Our target was a GNAT family N-acetyltransferase from Bacteroidales. The site in question brought together helix, strand and loop residues, with a mix of hydrophobic and charged side chains.

Here is the target's sequence: MTERSKIIRFSACDIERLLFRMSSQFTPPLSQQVDIQGYASKLSEHAEFLIMDAEQVDSLVAFYTNHKEHKAYIPLVWVDGAKRRRGIGVRMLTELHRHIKSEGIETVGLEVHKNNSSAYSLYSRLGYRVVEDRNNKWLMCFDL

And here is the starting design, a minibinder of 64 residues: MDFSKLSLSEMYLHLIDYNMFKTHFRRRIERGEDVERSRRILAKLERRNKKVTKAIKEAEKEEN

Predicted starting complex, target first:
Amino acid sequence: MTERSKIIRFSACDIERLLFRMSSQFTPPLSQQVDIQGYASKLSEHAEFLIMDAEQVDSLVAFYTNHKEHKAYIPLVWVDGAKRRRGIGVRMLTELHRHIKSEGIETVGLEVHKNNSSAYSLYSRLGYRVVEDRNNKWLMCFDL
Amino acid sequence: MDFSKLSLSEMYLHLIDYNMFKTHFRRRIERGEDVERSRRILAKLERRNKKVTKAIKEAEKEEN
């Protein structure tokens, strides 16, 4: 069990600043995928953020929960490029899975761009499976 | 900067910023670009990281 994780909400303004700063670290860059201002507003309304290692924040994951359907969705995963191969993504998503499972969530889904093989490999290694082809993206799901 | 006057979410934003800037300047050093200046900036970022981390610990302690 990690005592270093934190679940937090951000304002739309804070999310917008965050997304602009991290945009170039996404594949493809986030500014080429979404209208960042609109996306930040959407995230601020319903998303919670899980942050690992409060002293050195080098990863975060945003998530939505639908308690009526017992489903969660992950719209955003960021792991600092310098730290990627050290298992940070696995630890973070494992902690998220424990958290949402404790709240009664049974499945979690996400989309990954088909040209982002690094992220696809991470999710596959965690047990996510492709359930839908969405043009330039895969929809992947995991049973908790 | 006095981080203790910020909300927790603002403190975490600063940590995320500092980590991204550290990654940027580490890469500049690896490429041999502005190495001396980049090292000085990294040192400043580490000091700021320590200050905001301390402020987060104090704020979370008060929340219990």
């Amino acid at each position: 069990m990690t005592e270093r994780s934190k679940i937090i909400r951000f304002s739309a303004c804070d999310i917008e600043r965050l997304l602009f700063r991290m945009s170039s670290q996404f594949t493809p860059p986030l500014s080429q995928q979404v209208d960042i201002q609109g996306y930040a507003s959407k995230l601020s309304e319903h998303a919670e953020f899980l942050i690992m290692d409060a002293e050195q924040v080098d990863s975060l994951v945003a998530f939505y929960t639908n308690h009526k359907e017992h489903k969660a969705y992950i719209p955003l995963v960021w792991v600092d490029g310098a730290k990627r191969r050290r298992g940070i993504g696995v630890r973070m998503l494992t902690e998220l899975h424990r958290h949402i499972k404790s709240e009664g969530i049974e499945t979690v889904g996400l989309e990954v761009h088909k040209n982002n093989s690094s992220a696809y490999s991470l999710y596959s290694r965690l047990g996510y499976r492709v359930v839908e082809d969405r043009n330039n993206k895969w929809l992947m799901c995991f049973d908790l | 900067m006095d981080f203790s006057k910020l909300s927790l979410s603002e403190m975490y934003l600063h940590l995320i910023d500092y980590n991204m800037f550290k990654t940027h300047f580490r890469r500049r050093i690896e490429r041999g670009e502005d190495v001396e200046r980049s090292r000085r900036i990294l040192a400043k970022l580490e000091r700021r990281n320590k200050k905001v981390t301390k402020a987060i610990k104090e704020a979370e302690k008060e929340e219990n």

Every structure was a computer model, and every effect on binding was predicted from those models rather than measured. At each step, a script mutated the best design so far, which I'll call the baseline. The starting design could not be placed on the target with any confidence.

Step one, Leu15Val + Met20Ile in the binder's first helix, ranked about the same as the start. There was no reliable binding position before or after, and so no contacts to interpret. Neither mutation was kept.

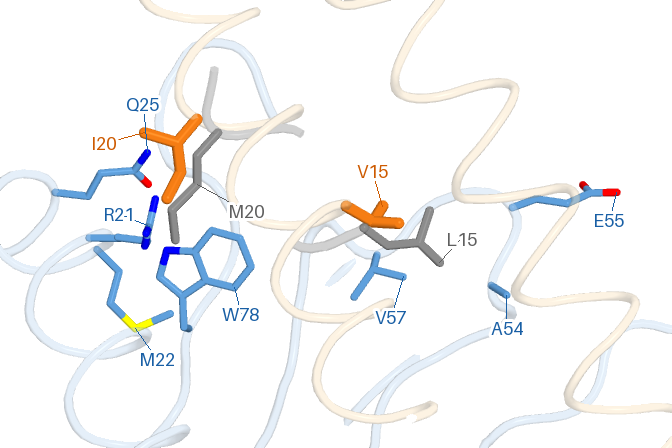
Leu15Val + Met20Ile with target Arg21, Met22, Val57 and Trp78, showing old side chains in gray, new ones in orange and target residues in blue. Each close-up shows one of several predicted models, with close polar atoms joined by dashes; the text follows the consensus of the predictions, so the two can differ.

In step two, Asp17Glu, the predicted effect was positive. The binder now had a defined position, with Glu17, on its first helix, lying against the target's helical residues Arg17 and Arg21 and forming salt bridges to both. Aspartate carries the same charge, so the likely difference was reach: glutamate is one methylene longer. This became the baseline.

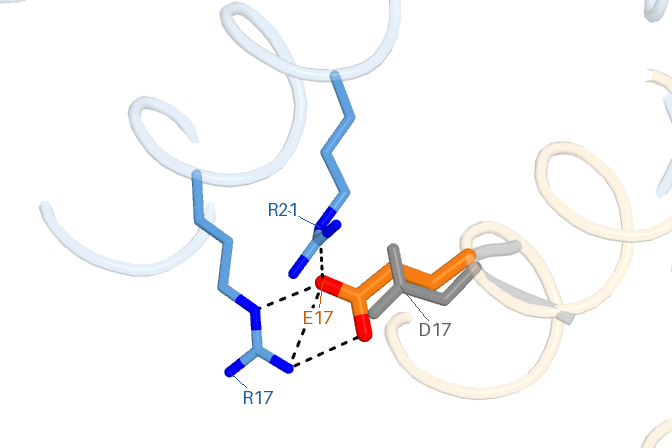
Asp17Glu with target Arg17 and Arg21.

Step three, Asn19Pro, left the ranking essentially unchanged. The binder's asparagine had hydrogen-bonded to target Asp80 and the backbone of target Val57, whereas proline only grazed those loop residues. Binder Thr23 also lost its hydrogen bond to target Asp80, and binder Ser9 its contact with target Ile8. The contacts don't explain why these losses cost so little. Asn19 stayed.

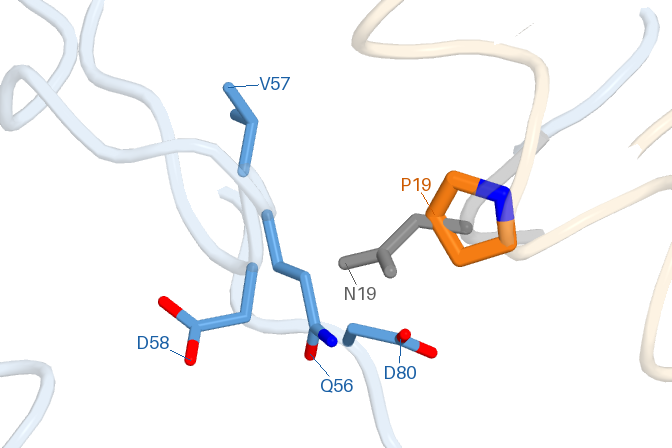
Asn19Pro beside target Val57, Asp58 and Asp80.

With Ile16Met + Met20Asn, step four was predicted to bind far worse, and it was discarded. Binder Ile16 had rested against target Leu18, Val57 and Trp78, and binder Met20 against target Arg21, Met22 and Trp78. The mutant had no dependable placement. A short polar group or a reshaped side chain may have spoiled this largely hydrophobic patch, but we can't assign the damage to either mutation alone.

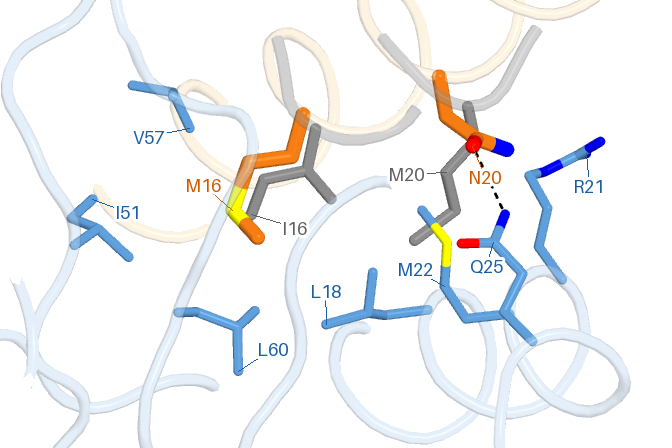
Ile16Met + Met20Asn with target Leu18, Arg21, Met22 and Val57.

Step five took us to the second helix with Glu63Gln, and the predicted effect was neutral. A salt bridge to target Lys6 disappeared, while binder Leu13 gained contact with target Arg17 and binder Thr23 lost contact with target Ala82. That bridge, near the binder's tip, seemed dispensable. The baseline stood.

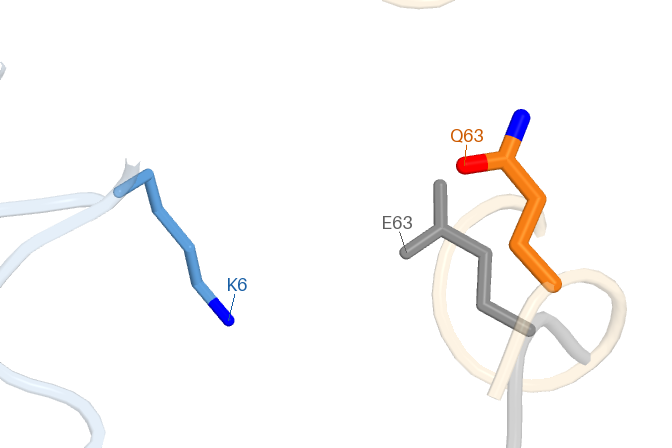
Glu63Gln and target Lys6.

Glu17Gly, in step six, ranked lower and was dropped. Glycine had no side chain to offer target Arg17 and Arg21, and the binder's position became uncertain again. Glycine can also loosen a helix, but together with the aspartate result, this suggested that the site needed an acid long enough to reach the arginines.

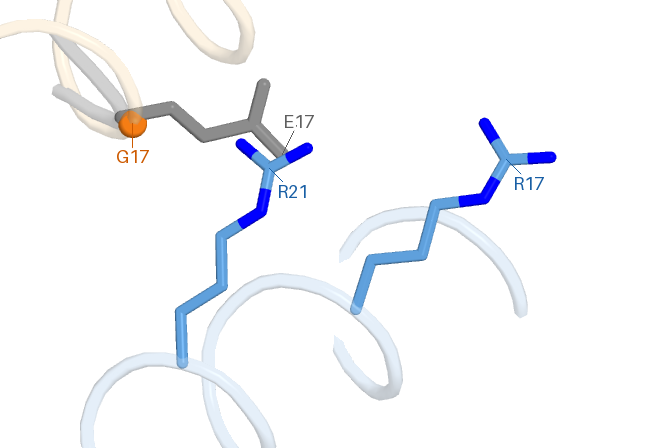
Glu17Gly with target Arg17 and Arg21.

Step seven, Phe21Leu, ranked level with the baseline and was not adopted. The binder's ring had leaned on target Arg21, which leucine scarcely reached, so that aromatic contact probably contributed little.

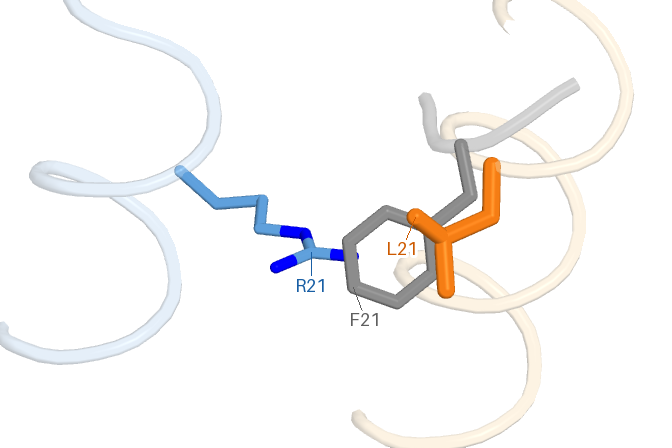
Phe21Leu beside target Arg21.

For step eight, Ser9Phe, the predicted effect was strongly negative. Early in the first helix, the small serine had sat against target Ile8 and Phe10; with phenylalanine, no convincing binding arrangement remained. Hydrophobic neighbours help only if there is room, and the ring probably didn't fit. Serine was retained.

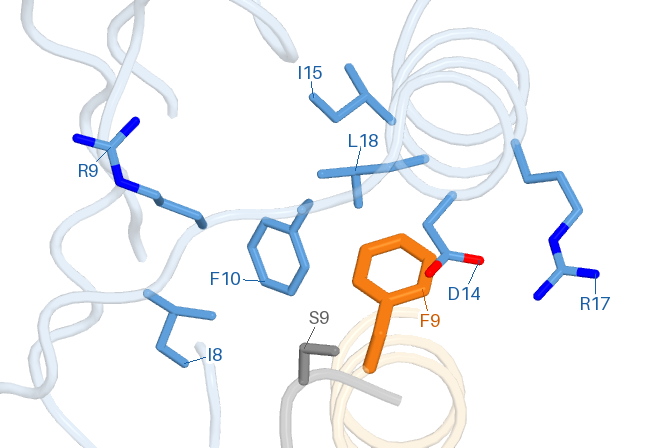
Ser9Phe with target Ile8, Phe10 and Asp14.

Step nine, Glu10Met, made no real difference to predicted binding. The binder's glutamate had been close to another negative charge, target Asp14, and methionine just brushed that residue. Any repulsion relieved was apparently minor, and the mutation was left behind.

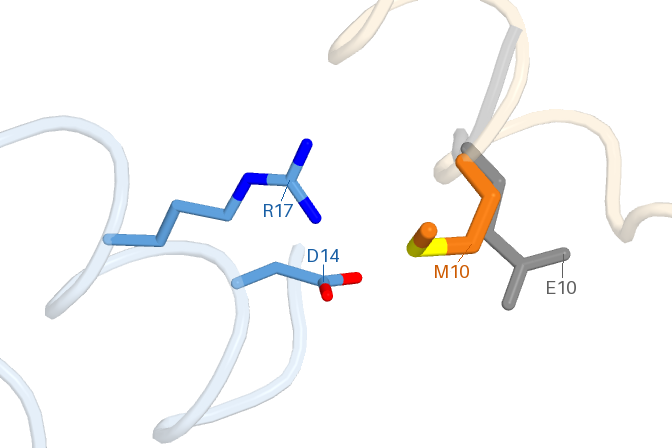
Glu10Met near target Asp14 and Arg17.

At step ten, Lys57Glu on the second helix ranked about even. A lysine in glancing contact with target Glu55 gave way to a like charge nearby, perhaps tolerated because water screened it. The baseline kept its lysine.

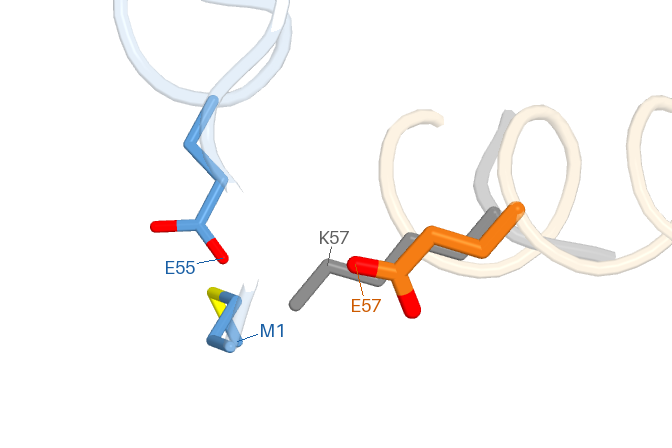
Lys57Glu with target Met1 and Glu55.

Step eleven, Glu46Gln, had a neutral predicted effect and was not carried forward. Neither side chain at this second-helix position made lasting contact with the target, which fit that result.

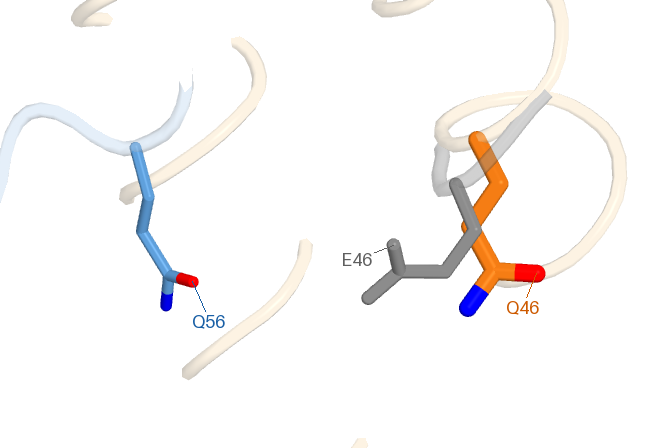
Glu46Gln and target Gln56.

Asn19Gln, in step twelve, was predicted to bind better. Glutamine kept the hydrogen bond to target Asp80, gave up the one to the backbone of target Val57, and settled against target Val57, Asp58 and Asp80. Binder Asn49 also gained a hydrogen bond to the backbone of target Glu55. Since proline had been tolerated here, I'd infer that asparagine added little, while the longer amide fitted these loops more closely. Gln19 joined the baseline.

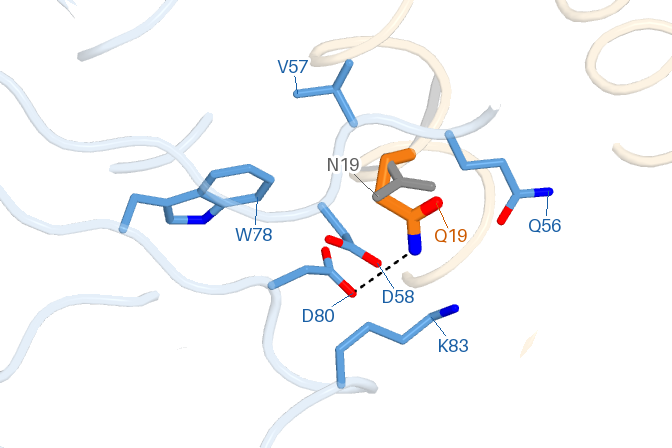
Asn19Gln among target Val57, Asp58, Trp78 and Asp80.

Step thirteen, Ile16Val, ranked much the same. Valine touched the same target residues as isoleucine, namely Leu18, Val57, Leu60 and Trp78, and binder Gln19 picked up contact with that tryptophan. The patch appeared to accept a slightly smaller branched hydrophobe, though Ile16 remained in the baseline.

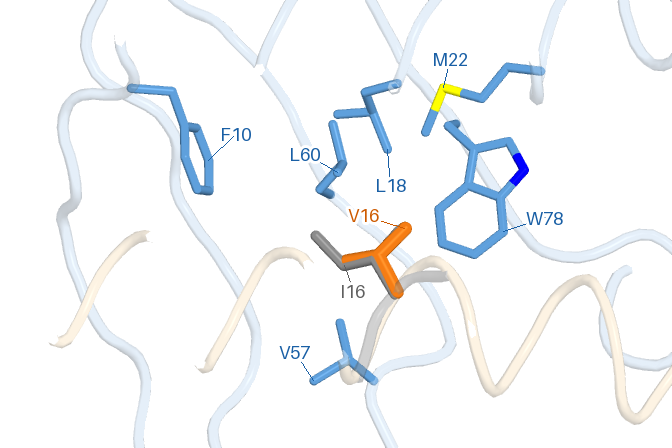
Ile16Val with target Leu18, Val57, Leu60 and Trp78.

In step fourteen, Leu15Lys ranked higher. Leucine had simply rested on target Val57. Lysine preserved that contact and added hydrogen bonds to the backbone of target Ala54 and Glu55, so its hydrocarbon stem and polar tip may both have suited this loop. Elsewhere, binder Tyr12 met target Asp53 and binder Lys22 hydrogen-bonded to target Gln56, while binder Thr53 came away from target Glu55. This was the new baseline.

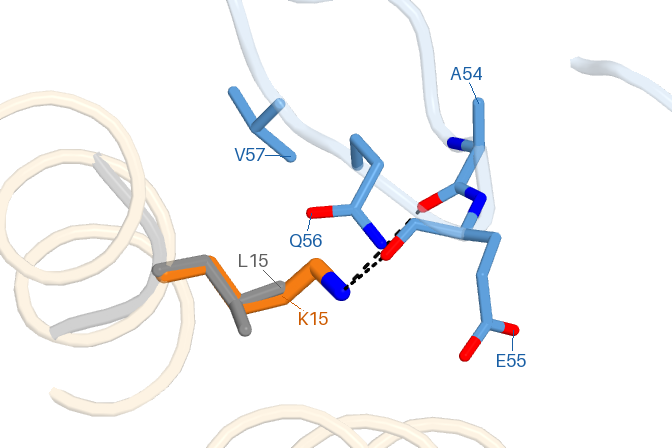
Leu15Lys alongside target Ala54, Glu55, Gln56 and Val57.

The predicted effect of step fifteen, Tyr12His, was negative. The binder's tyrosine had spanned target Lys6, Ile8, Ile51, Asp53 and Val57, with a hydrogen bond to Asp53. Histidine still touched the first three and hydrogen-bonded to Lys6, but lost Asp53 and Val57. The smaller, more polar ring presumably covered this surface less well, and tyrosine stayed.

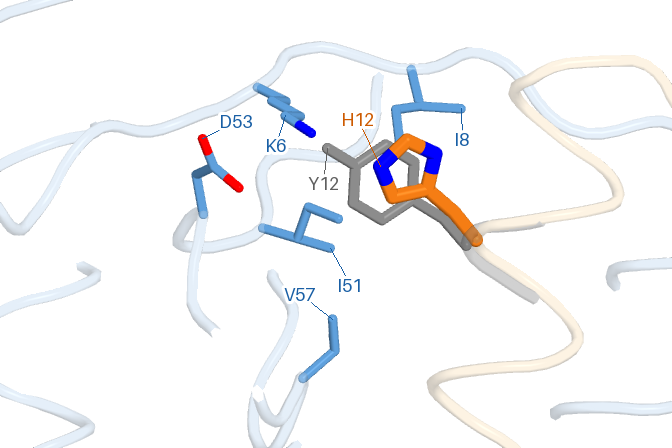
Tyr12His with target Lys6, Ile8, Ile51, Asp53 and Val57.

Step sixteen, Leu13Ala + Phe21Met, was predicted to bind better and became the baseline. Binder Leu13 had touched target Asp14 and Leu18; alanine instead met target Phe10 and Asp14. Methionine lay against target Arg21, as phenylalanine had. Binder Tyr12 gained target Phe10 and Ala54 but lost Asp53, hydrogen bond included. Binder Lys15 gained packing against target Glu55, and binder Gln19 lost its packing against target Asp80. A smaller residue at position 13 may have let the helix reseat, but neither mutation was tested alone.

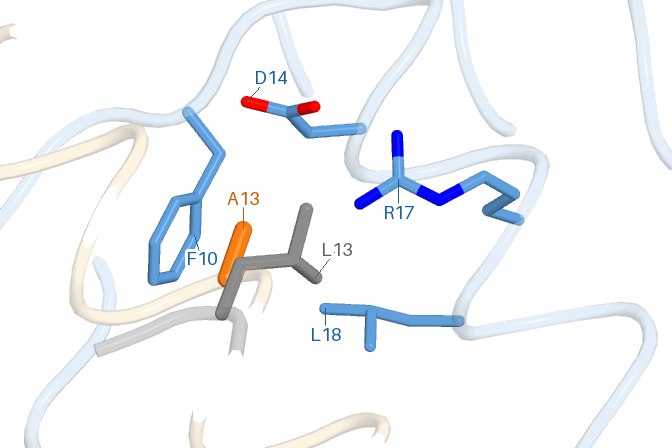
Leu13Ala with target Phe10, Asp14, Arg17 and Leu18.

That design was the best overall. It carried Leu13Ala + Leu15Lys + Asp17Glu + Asn19Gln + Phe21Met, ranked far higher than the start, and had a confidently predicted interface.

Here is its sequence: MDFSKLSLSEMYAHKIEYQMMKTHFRRRIERGEDVERSRRILAKLERRNKKVTKAIKEAEKEEN

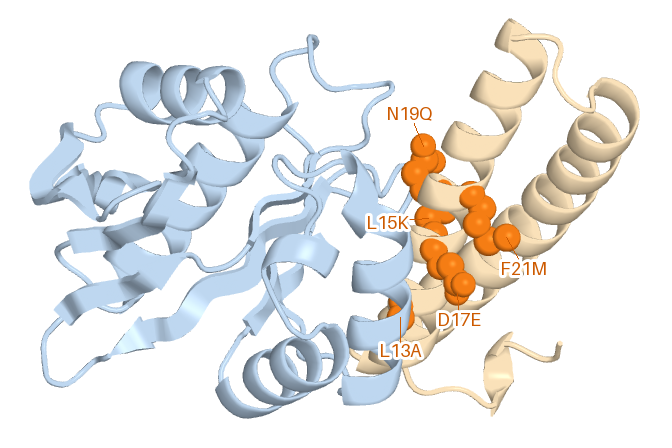
The whole final complex, with the target in pale blue, the binder in pale orange and side chains that differ from the start as orange spheres.

So what did this target want from a binder? The predictions favored an interface carried mainly by the first helix. At its centre, they favored a branched hydrophobe at binder position 16, either isoleucine or valine, alongside Met20, together covering the patch around target Leu18 and Trp78. They also favored tyrosine at binder position 12, across target Ile8, Ile51 and Val57, and glutamate at 17, reaching target Arg17 and Arg21.

Toward the target's loops, the preference was for long side chains with polar tips, the binder's Lys15 and Gln19. Near target Phe10, the best design had the small Ser9 and Ala13, although that alanine was favored only in combination with binder Met21. The second helix offered salt bridges to target Lys6 and Glu55, but the charge changes tried on that helix hardly moved the ranking.

The predictions argued against a bulky ring at binder position 9, histidine at 12, a shorter or absent side chain at 17, and the pairing of methionine at 16 with asparagine at 20.